Reading mutations in a nanobody against limonene-1,2-epoxide hydrolase

The target is limonene-1,2-epoxide hydrolase, an enzyme from Actinomycetota.

Target sequence: MSSAPSPAATVDAFIAAICADDLERALTMVSDDVVYDNVPVGAVEGPDGIRQVLGGFLAPATGIDWVVHRQVAEGGTVMNERTDRFEMGGTWHELPVMGVFEVADGRITLWRDYFDMAPLQALLGGG

Starting nanobody: EVQLVESGGGLVQAGGSLRLSCVASGIILSEYVLAWYRQPPGNERDWVATIWVEVIMYADSVKGRFTVSRDNAKNTLYLQMNSLEPEDTATYYCWDAGNDIWGQGTLVTVSS

Co-folded model of the target and the binder:
Amino acid sequence: MSSAPSPAATVDAFIAAICADDLERALTMVSDDVVYDNVPVGAVEGPDGIRQVLGGFLAPATGIDWVVHRQVAEGGTVMNERTDRFEMGGTWHELPVMGVFEVADGRITLWRDYFDMAPLQALLGGG
Amino acid sequence: EVQLVESGGGLVQAGGSLRLSCVASGIILSEYVLAWYRQPPGNERDWVATIWVEVIMYADSVKGRFTVSRDNAKNTLYLQMNSLEPEDTATYYCWDAGNDIWGQGTLVTVSS
């Protein structure tokens, strides 16, 4: 009966799937109405929104290594501090992130990431 | 009749410059993810650059020589290519990841 994974386990599996470069597996763990909110840039809805925004961003990545440093869970809310590492264009980039997840019935309904744009802005070729 | 059309390709000598354009019709270019890829003759499609909202990322092989920009009023994505090398010879494609549509490509040939 209660074989559904905990909210923390759901988030763990979600991140692991992304790190394995298996976005379609990760998307089986989100709800149809999931909100994916990259706070500095804005939010999208649904698995298709995640596929287009995250999948589009990570499409050129040759390595994905999101390292969770801390994670706490209370009820359906999971919060983690992590470093999102990814290799693009021959270089590893690192982005410190604080993430907030809401999980219901073994599916993520909210994924909100807080991060500083400055590390990514170093890639703007003078513009 | 939704499409992306690249233009500006051609034959150029090493050290030269070209500006590629990618014009969308029938849709508005995504504000989320746009990219340039290239396919050298006989090879797989390689990533060149991505514009993610306001962040622009480049492959190491083109960093410092290529610049991406967009003009929303003209519904156009640009690739300014400077200091071209023969290894830059390829068909260049734009990709609107937010709308999941590719252009048909424009050929750039860089001669020694």
């Amino acid at each position: 009966m209660s074989s559904a994974p905990s909210p923390a386990a759901t988030v763990d599996a979600f991140i692991a799937a992304i790190c394995a470069d298996d976005l379609e597996r990760a998307l089986t763990m989100v709800s149809d109405d999931v909100v994916y909110d990259n706070v500095p840039v804005g939010a999208v809805e649904g698995p298709d929104g995640i596929r287009q925004v995250l999948g589009g961003f990570l499409a050129p990545a040759t390595g994905i290594d999101w390292v969770v440093h801390r994670q706490v869970a209370e009820g359906g809310t999971v919060m983690n501090e992590r470093t999102d590492r990814f290799e693009m264009g021959g270089t590893w980039h690192e982005l410190p992130v604080m993430g907030v997840f809401e999980v219901a019935d073994g599916r993520i309904t909210l994924w909100r990431d807080y991060f500083d744009m400055a590390p990514l802005q170093a890639l703007l070729g003078g513009g | 009749e939704v499409q992306l059309v690249e233009s500006g390709g051609g034959l150029v000598q090493a050290g030269g410059s070209l500006r590629l354009s990618c014009v969308a019709s029938g849709i508005i270019l995504s504000e989320y993810v746009l990219a340039w890829y290239r396919q050298p003759p006989g090879n797989e499609r390689d990533w060149v650059a991505t514009i993610w909202v306001e962040v622009i990322m480049y492959a190491d092989s083109v960093k410092g020589r290529f610049t991406v920009s967009r003009d929303n009023a003209k519904n156009t994505l640009y690739l300014q290519m400077n200091s071209l090398e023969p290894e830059d010879t390829a068909t260049y494609y734009c990709w609107d990841a937010g709308n999941d549509i590719w252009g048909q490509g424009t050929l750039v040939t860089v001669s020694s």

The site is largely nonpolar. It includes the target's helical residues Q52, V53, G56, F57 and A59, strand residues V41, V44 and M88, and a helical stretch from M117 to G125. Numbering is sequential along each chain, not by an antibody scheme, and mutations always refer to the nanobody. All structures and binding effects here are model predictions, and experiments might show otherwise. Each variant is compared with the parent sequence, the best design up to that point.

What does A59->G do in CDR2?

Prediction: The modelled interface is essentially unchanged, and the parent sequence stays. Alanine and glycine both just graze target G89, so the methyl group seems to contribute little.

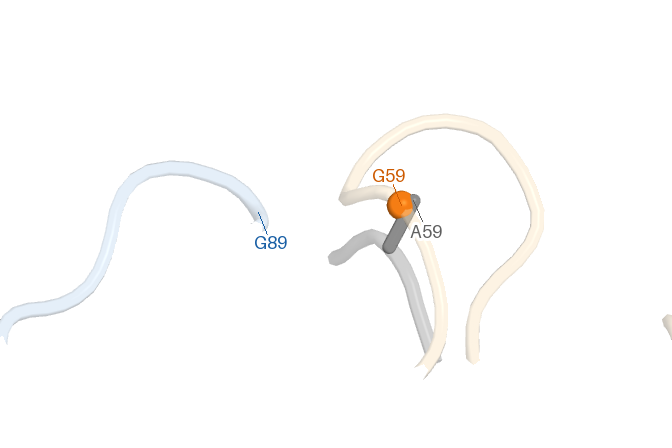
A59->G near target G89, with the old side chain gray, the new one orange and target residues blue. Dashes in these pictures mark polar contacts in a single prediction; the text follows the consensus of the predictions, so the two can differ.

How does I56->F, also in CDR2, fare?

Prediction: It is predicted to bind better and becomes the parent sequence. Isoleucine rests against target L124, whereas phenylalanine only brushes Q121, L124 and G125. Nearby, nanobody Y58 gains contact with target G125, and nanobody W52 trades packing on target F115 and L120 for a hydrogen bond to the target's V53 backbone. The benefit may lie in this resettling of the loop.

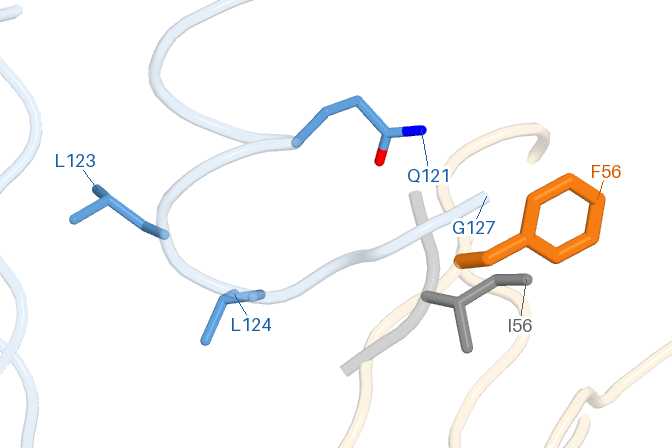
I56->F with target Q121, L123, L124 and G127.

What follows from S30->N + Y32->R in CDR1?

Prediction: The pair outperforms in silico and is carried forward. N30 has no lasting contact, and R32 gives up tyrosine's packing on target V44 and V53 for a light touch on Q52. Nanobody W52 loses its new hydrogen bond, but nanobody V33 now lies against target Q52 and V53 and bonds to Q52 through its backbone. That may explain the gain, though neither mutation can be credited alone.

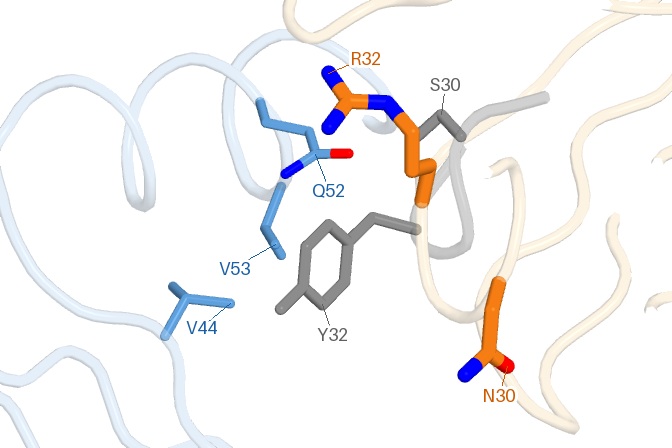
S30->N + Y32->R with target V44, Q52 and V53.

What about F56->N + M57->R in CDR2?

Prediction: This variant is predicted to bind far worse and is dropped. The model cannot place it reliably. In the parent sequence, F56 lies against target G126 and G127, and M57 against target F57, M88 and L124. Polar replacements plausibly suit these surfaces poorly, but their effects cannot be separated here.

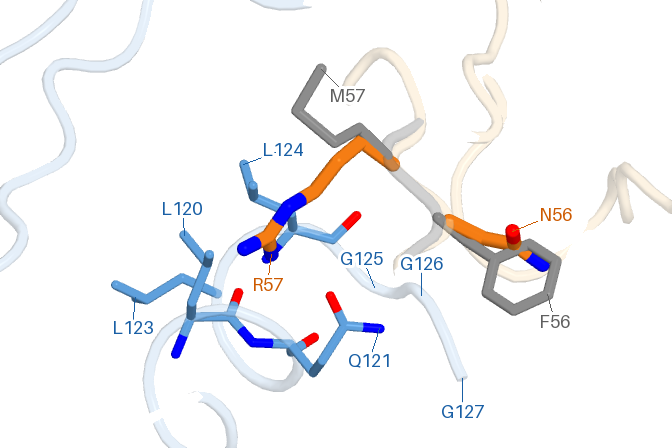
F56->N + M57->R laid onto the parent sequence's pose, near target L120, Q121 and L123 to G127.

How does M57->I compare?

Prediction: The modelled interface deteriorates sharply, so methionine stays. Isoleucine reaches the same target residues, F57, M88 and L124, yet nanobody V33 loses its hold on target Q52 and F57. A branched side chain may seat the nanobody differently from flexible methionine, even though both are hydrophobic.

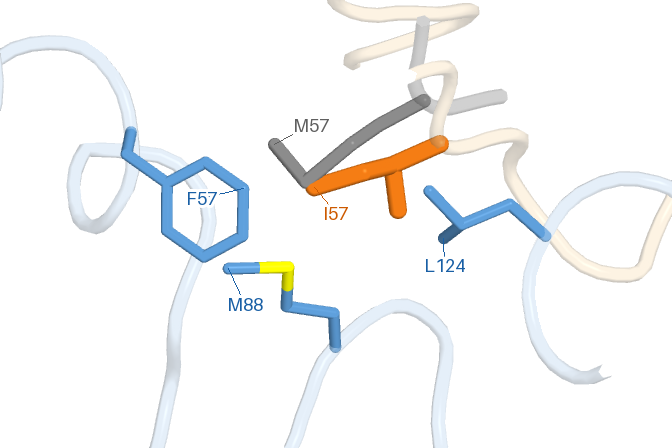
M57->I with target F57, M88 and L124.

What happens with G98->P in CDR3?

Prediction: It underperforms badly in silico and is set aside. Proline presses on target Q52, which glycine only skims, while nanobody V33 loses its hydrogen bond to Q52 and its packing on target Q52 and F57. The added contact appears to displace more useful ones.

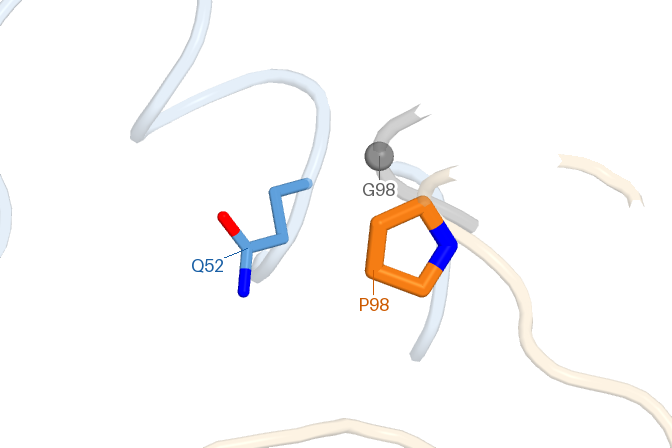
G98->P beside target Q52.

What is the effect of R32->V in CDR1?

Prediction: Much worse binding is predicted, and arginine is retained. Arginine only grazes target Q52, and valine makes no steady contact, but the same nanobody V33 contacts disappear again. Arginine may support the placement of its neighbor, so slight contact need not mean a dispensable residue.

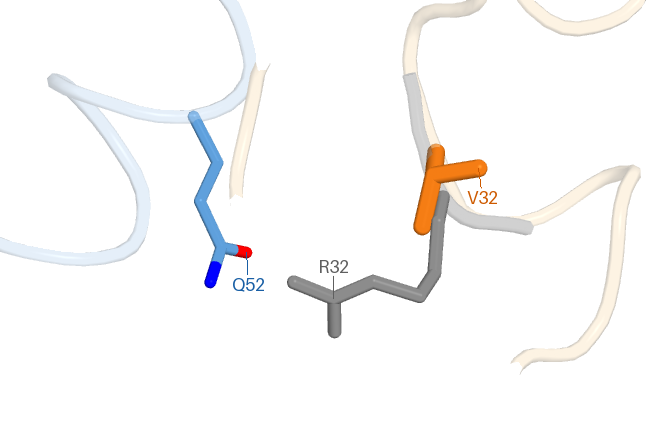
R32->V near target Q52.

Where does V53->K in CDR2 lead?

Prediction: The modelled interface improves, and this becomes the parent sequence. Valine and lysine both lie against target V41, so the contacts do not explain the gain. In general, lysine can pack with its hydrocarbon stem while leaving its charge in water.

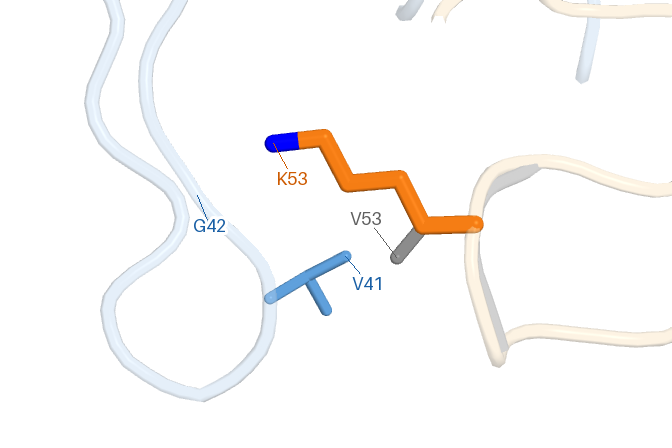
V53->K with target V41 and G42.

How does M57->F + A97->H, spanning CDR2 and CDR3, turn out?

Prediction: It is predicted to bind far worse and is not kept. Phenylalanine retains target F57 and L124 but exchanges M88 for L120. Histidine, replacing a lightly engaged alanine, bonds to the target's R51 backbone and lies over G55 and G56. Meanwhile nanobody V33 leaves target F57, and nanobody W95 leaves target G56. Either larger side chain could be disturbing the fit.

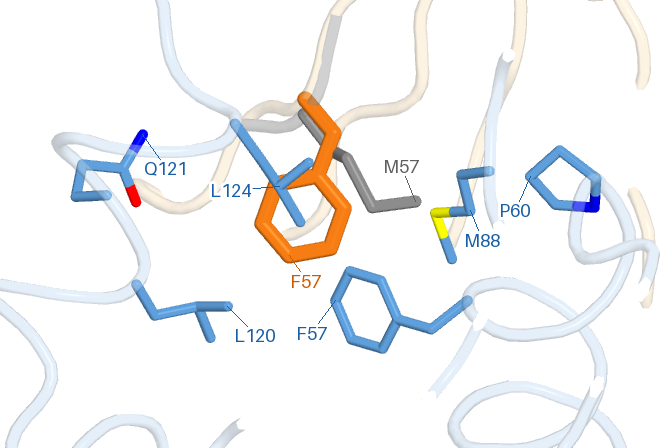
M57->F with target F57, P60, M88, L120, Q121 and L124.

What comes of W52->V + K53->F in CDR2?

Prediction: The variant underperforms by a wide margin in silico and is discarded. Tryptophan covers target V41, V53 and F57, whereas valine hardly reaches V41 and V53. Phenylalanine spreads over target V41, G42, V44 and V53, but the pose moves, nanobody V33 and T50 leave target F57, and the V33 hydrogen bond breaks. Losing the large indole ring is a plausible cause, though it is not tested alone.

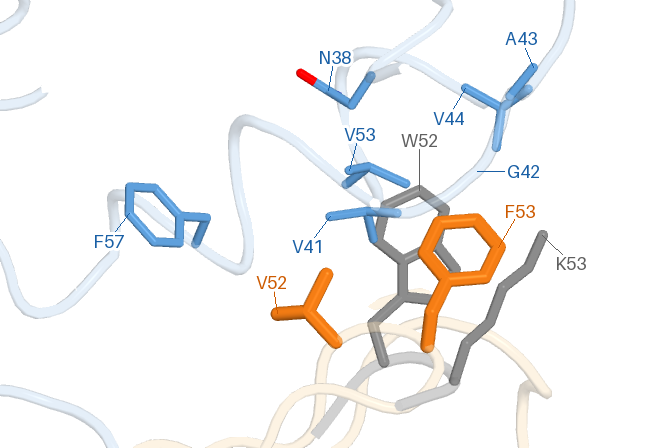
W52->V + K53->F with target N38, V41 to V44, V53 and F57.

What does Y58->F do in CDR2?

Prediction: It performs about equally in silico, and the parent sequence stands. Contact with target G125 goes, but the backbone-to-backbone hydrogen bond with target L124 remains. That bond needs no side-chain hydroxyl, which may explain the tolerance.

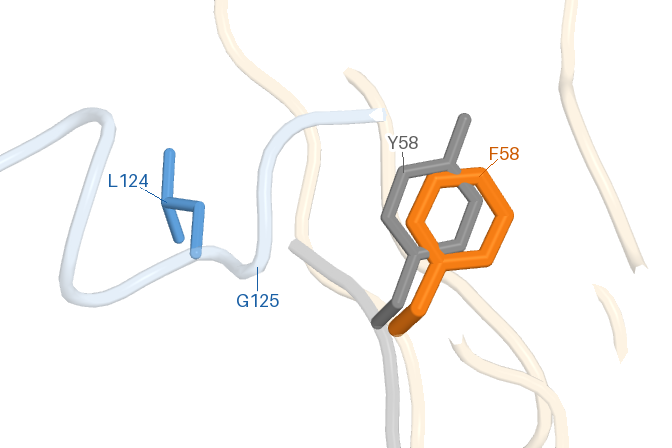
Y58->F with target L124 and G125.

How does F56->I fare in the current CDR2?

Prediction: Predicted binding is about level, so phenylalanine stays. Its backbone hydrogen bond to target Q121 gives way to isoleucine's slight contact with L124, and nanobody V55 shifts from target M117 to L124. The earlier advantage of phenylalanine seems to depend on the surrounding sequence.

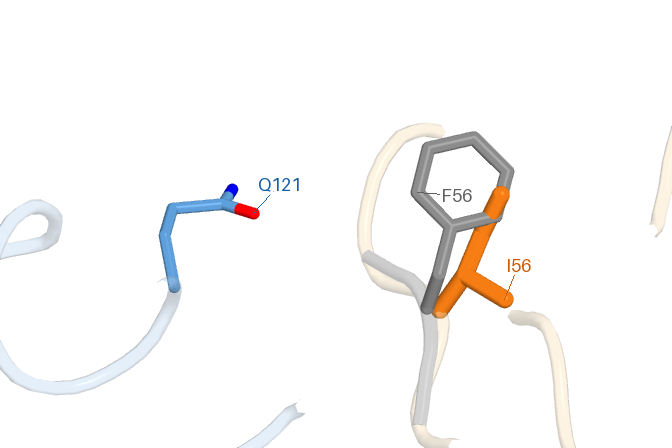
F56->I near target Q121.

What happens with M57->R alone?

Prediction: It is predicted to bind worse and is rejected. Arginine still meets target F57 and M88 but loses L124. The hydrogen bonds from nanobody F56 to target Q121 and from nanobody K63 to the target's L123 backbone also vanish. A charge probably fits this oily patch poorly, although the penalty is smaller than for isoleucine in the earlier parent sequence.

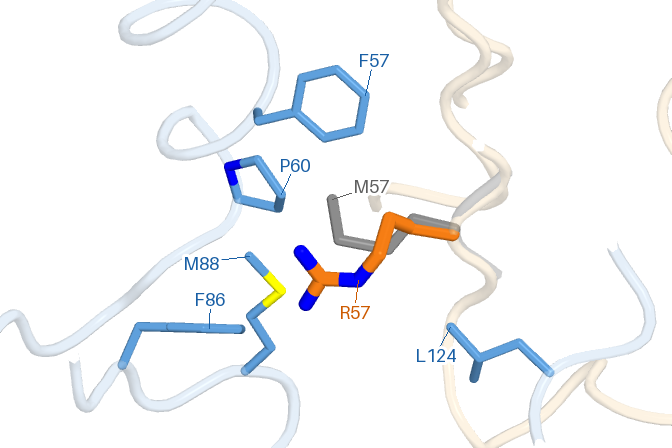
M57->R with target F57, P60, F86, M88 and L124.

What about F56->T?

Prediction: The modelled interface holds steady, and the parent sequence is kept. Threonine lacks the backbone bond to target Q121 and only skims Q121, L124 and G125. Apparently neither that bond nor a ring is essential here.

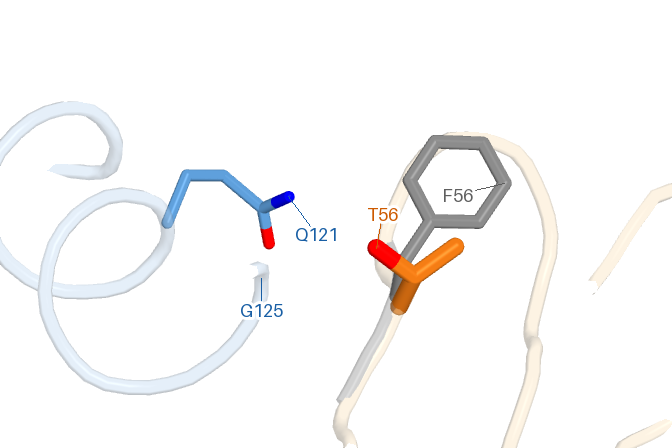
F56->T with target Q121 and G125.

How does V33->T in CDR1 compare?

Prediction: Similar binding is predicted, and valine remains. Threonine, nearly the same shape, keeps the backbone bond to target Q52 and the packing on Q52, G56 and F57. It adds a hydrogen bond to the Q52 backbone but loses target V53, changes that may cancel.

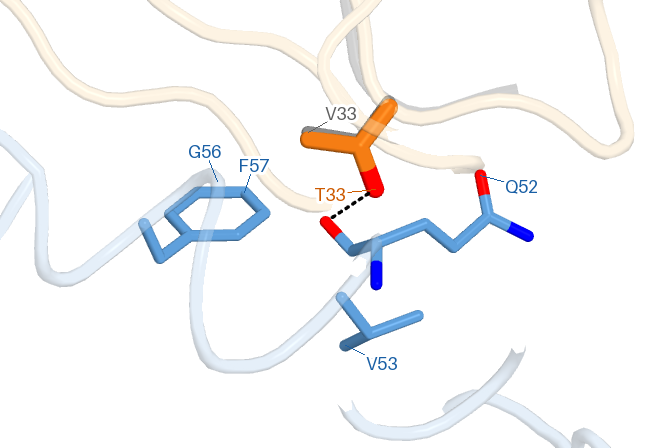
V33->T with target Q52, V53, G56 and F57.

What follows from G98->H in CDR3?

Prediction: The modelled interface deteriorates greatly, so glycine stays. Histidine goes beyond glycine's light touch, both lying against target Q52 and hydrogen bonding to it, but the nanobody V33 bond to Q52 is lost. As with proline, a side chain here seems to compete with CDR1.

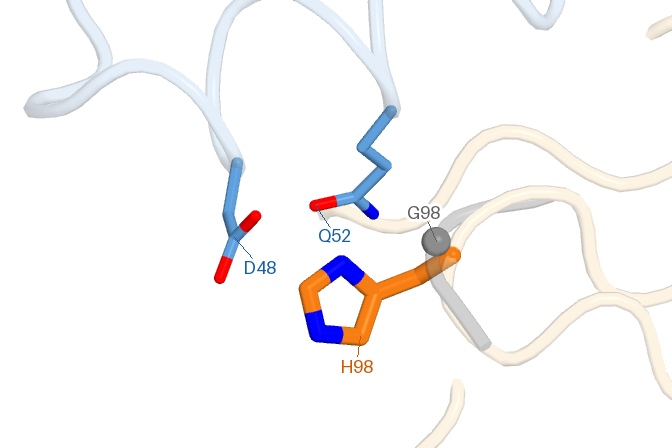
G98->H with target D48 and Q52.

And what does A97->Q + G98->Y do in CDR3?

Prediction: The pair is predicted to bind far worse and is not adopted. Where the small residues make only slight contact, glutamine settles on target G56 and tyrosine on D48 and Q52, while nanobody W95 loses target G56. The V33 bond survives this time, so crowding against the helix may be the broader problem, though either mutation could be responsible.

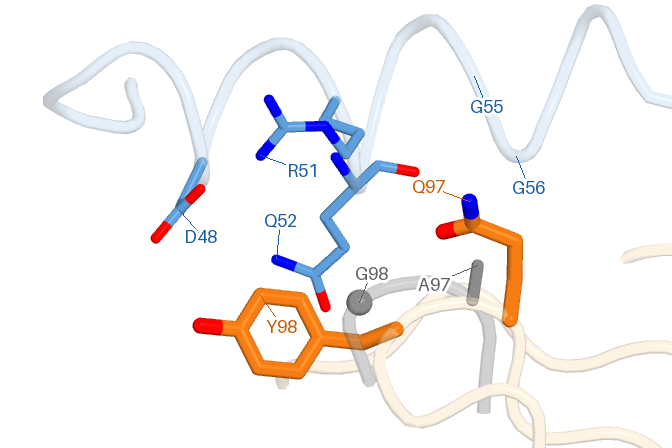
A97->Q + G98->Y with target D48, R51, Q52, G55 and G56.

What is the effect of F56->Y in CDR2?

Prediction: It is about even in silico and does not replace the parent sequence. Both residues bond to target Q121 through their backbone, and the hydroxyl adds no evident contact.

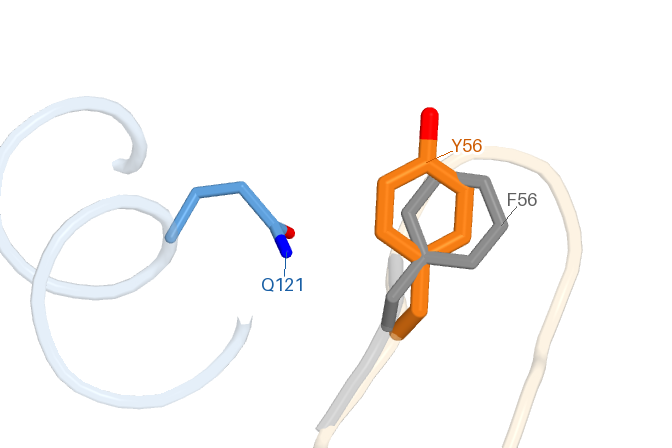
F56->Y near target Q121.

The best design overall carries S30->N + Y32->R + V53->K + I56->F. It is predicted to bind far better than the starting nanobody, with a confidently modelled interface.

Final sequence: EVQLVESGGGLVQAGGSLRLSCVASGIILNERVLAWYRQPPGNERDWVATIWKEVFMYADSVKGRFTVSRDNAKNTLYLQMNSLEPEDTATYYCWDAGNDIWGQGTLVTVSS

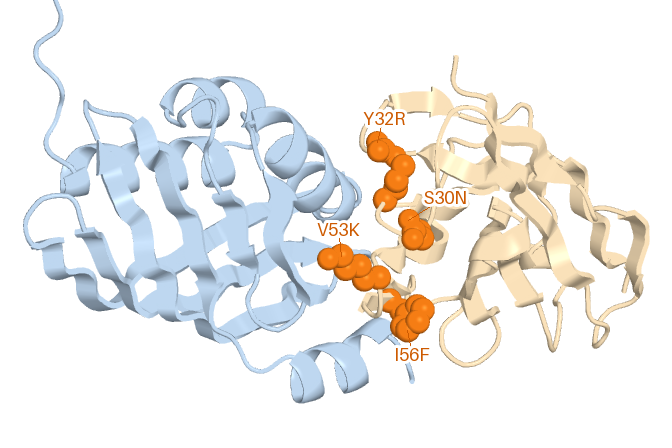
The final complex, with the target pale blue, the nanobody pale orange and side chains that differ from the start as orange spheres.

For this target, the predictions favor hydrophobic cover around its F57, supplied by nanobody V33, T50, W52, V55 and M57, with nanobody W47 on target P60 and M88 and nanobody W95 on target G56 and A59. Backbone hydrogen bonds flank this patch, from nanobody position 33 to target Q52 and from position 58 to target L124.

On the nanobody, the predictions favor flexible, nonpolar methionine at 57, compact valine or threonine at 33, and arginine over valine at 32. Lysine is preferred to valine at 53, and either tyrosine or phenylalanine serves at 58. Position 56 accepts phenylalanine, tyrosine, isoleucine or threonine in the final background. Glycine at 98 is clearly favored, as are tryptophan at 52 and alanine at 97, though those two are changed only in pairs. The changes to avoid are branching or charge at 57, added bulk at 98, and new contacts that come at the expense of the V33 hold on target Q52 and F57.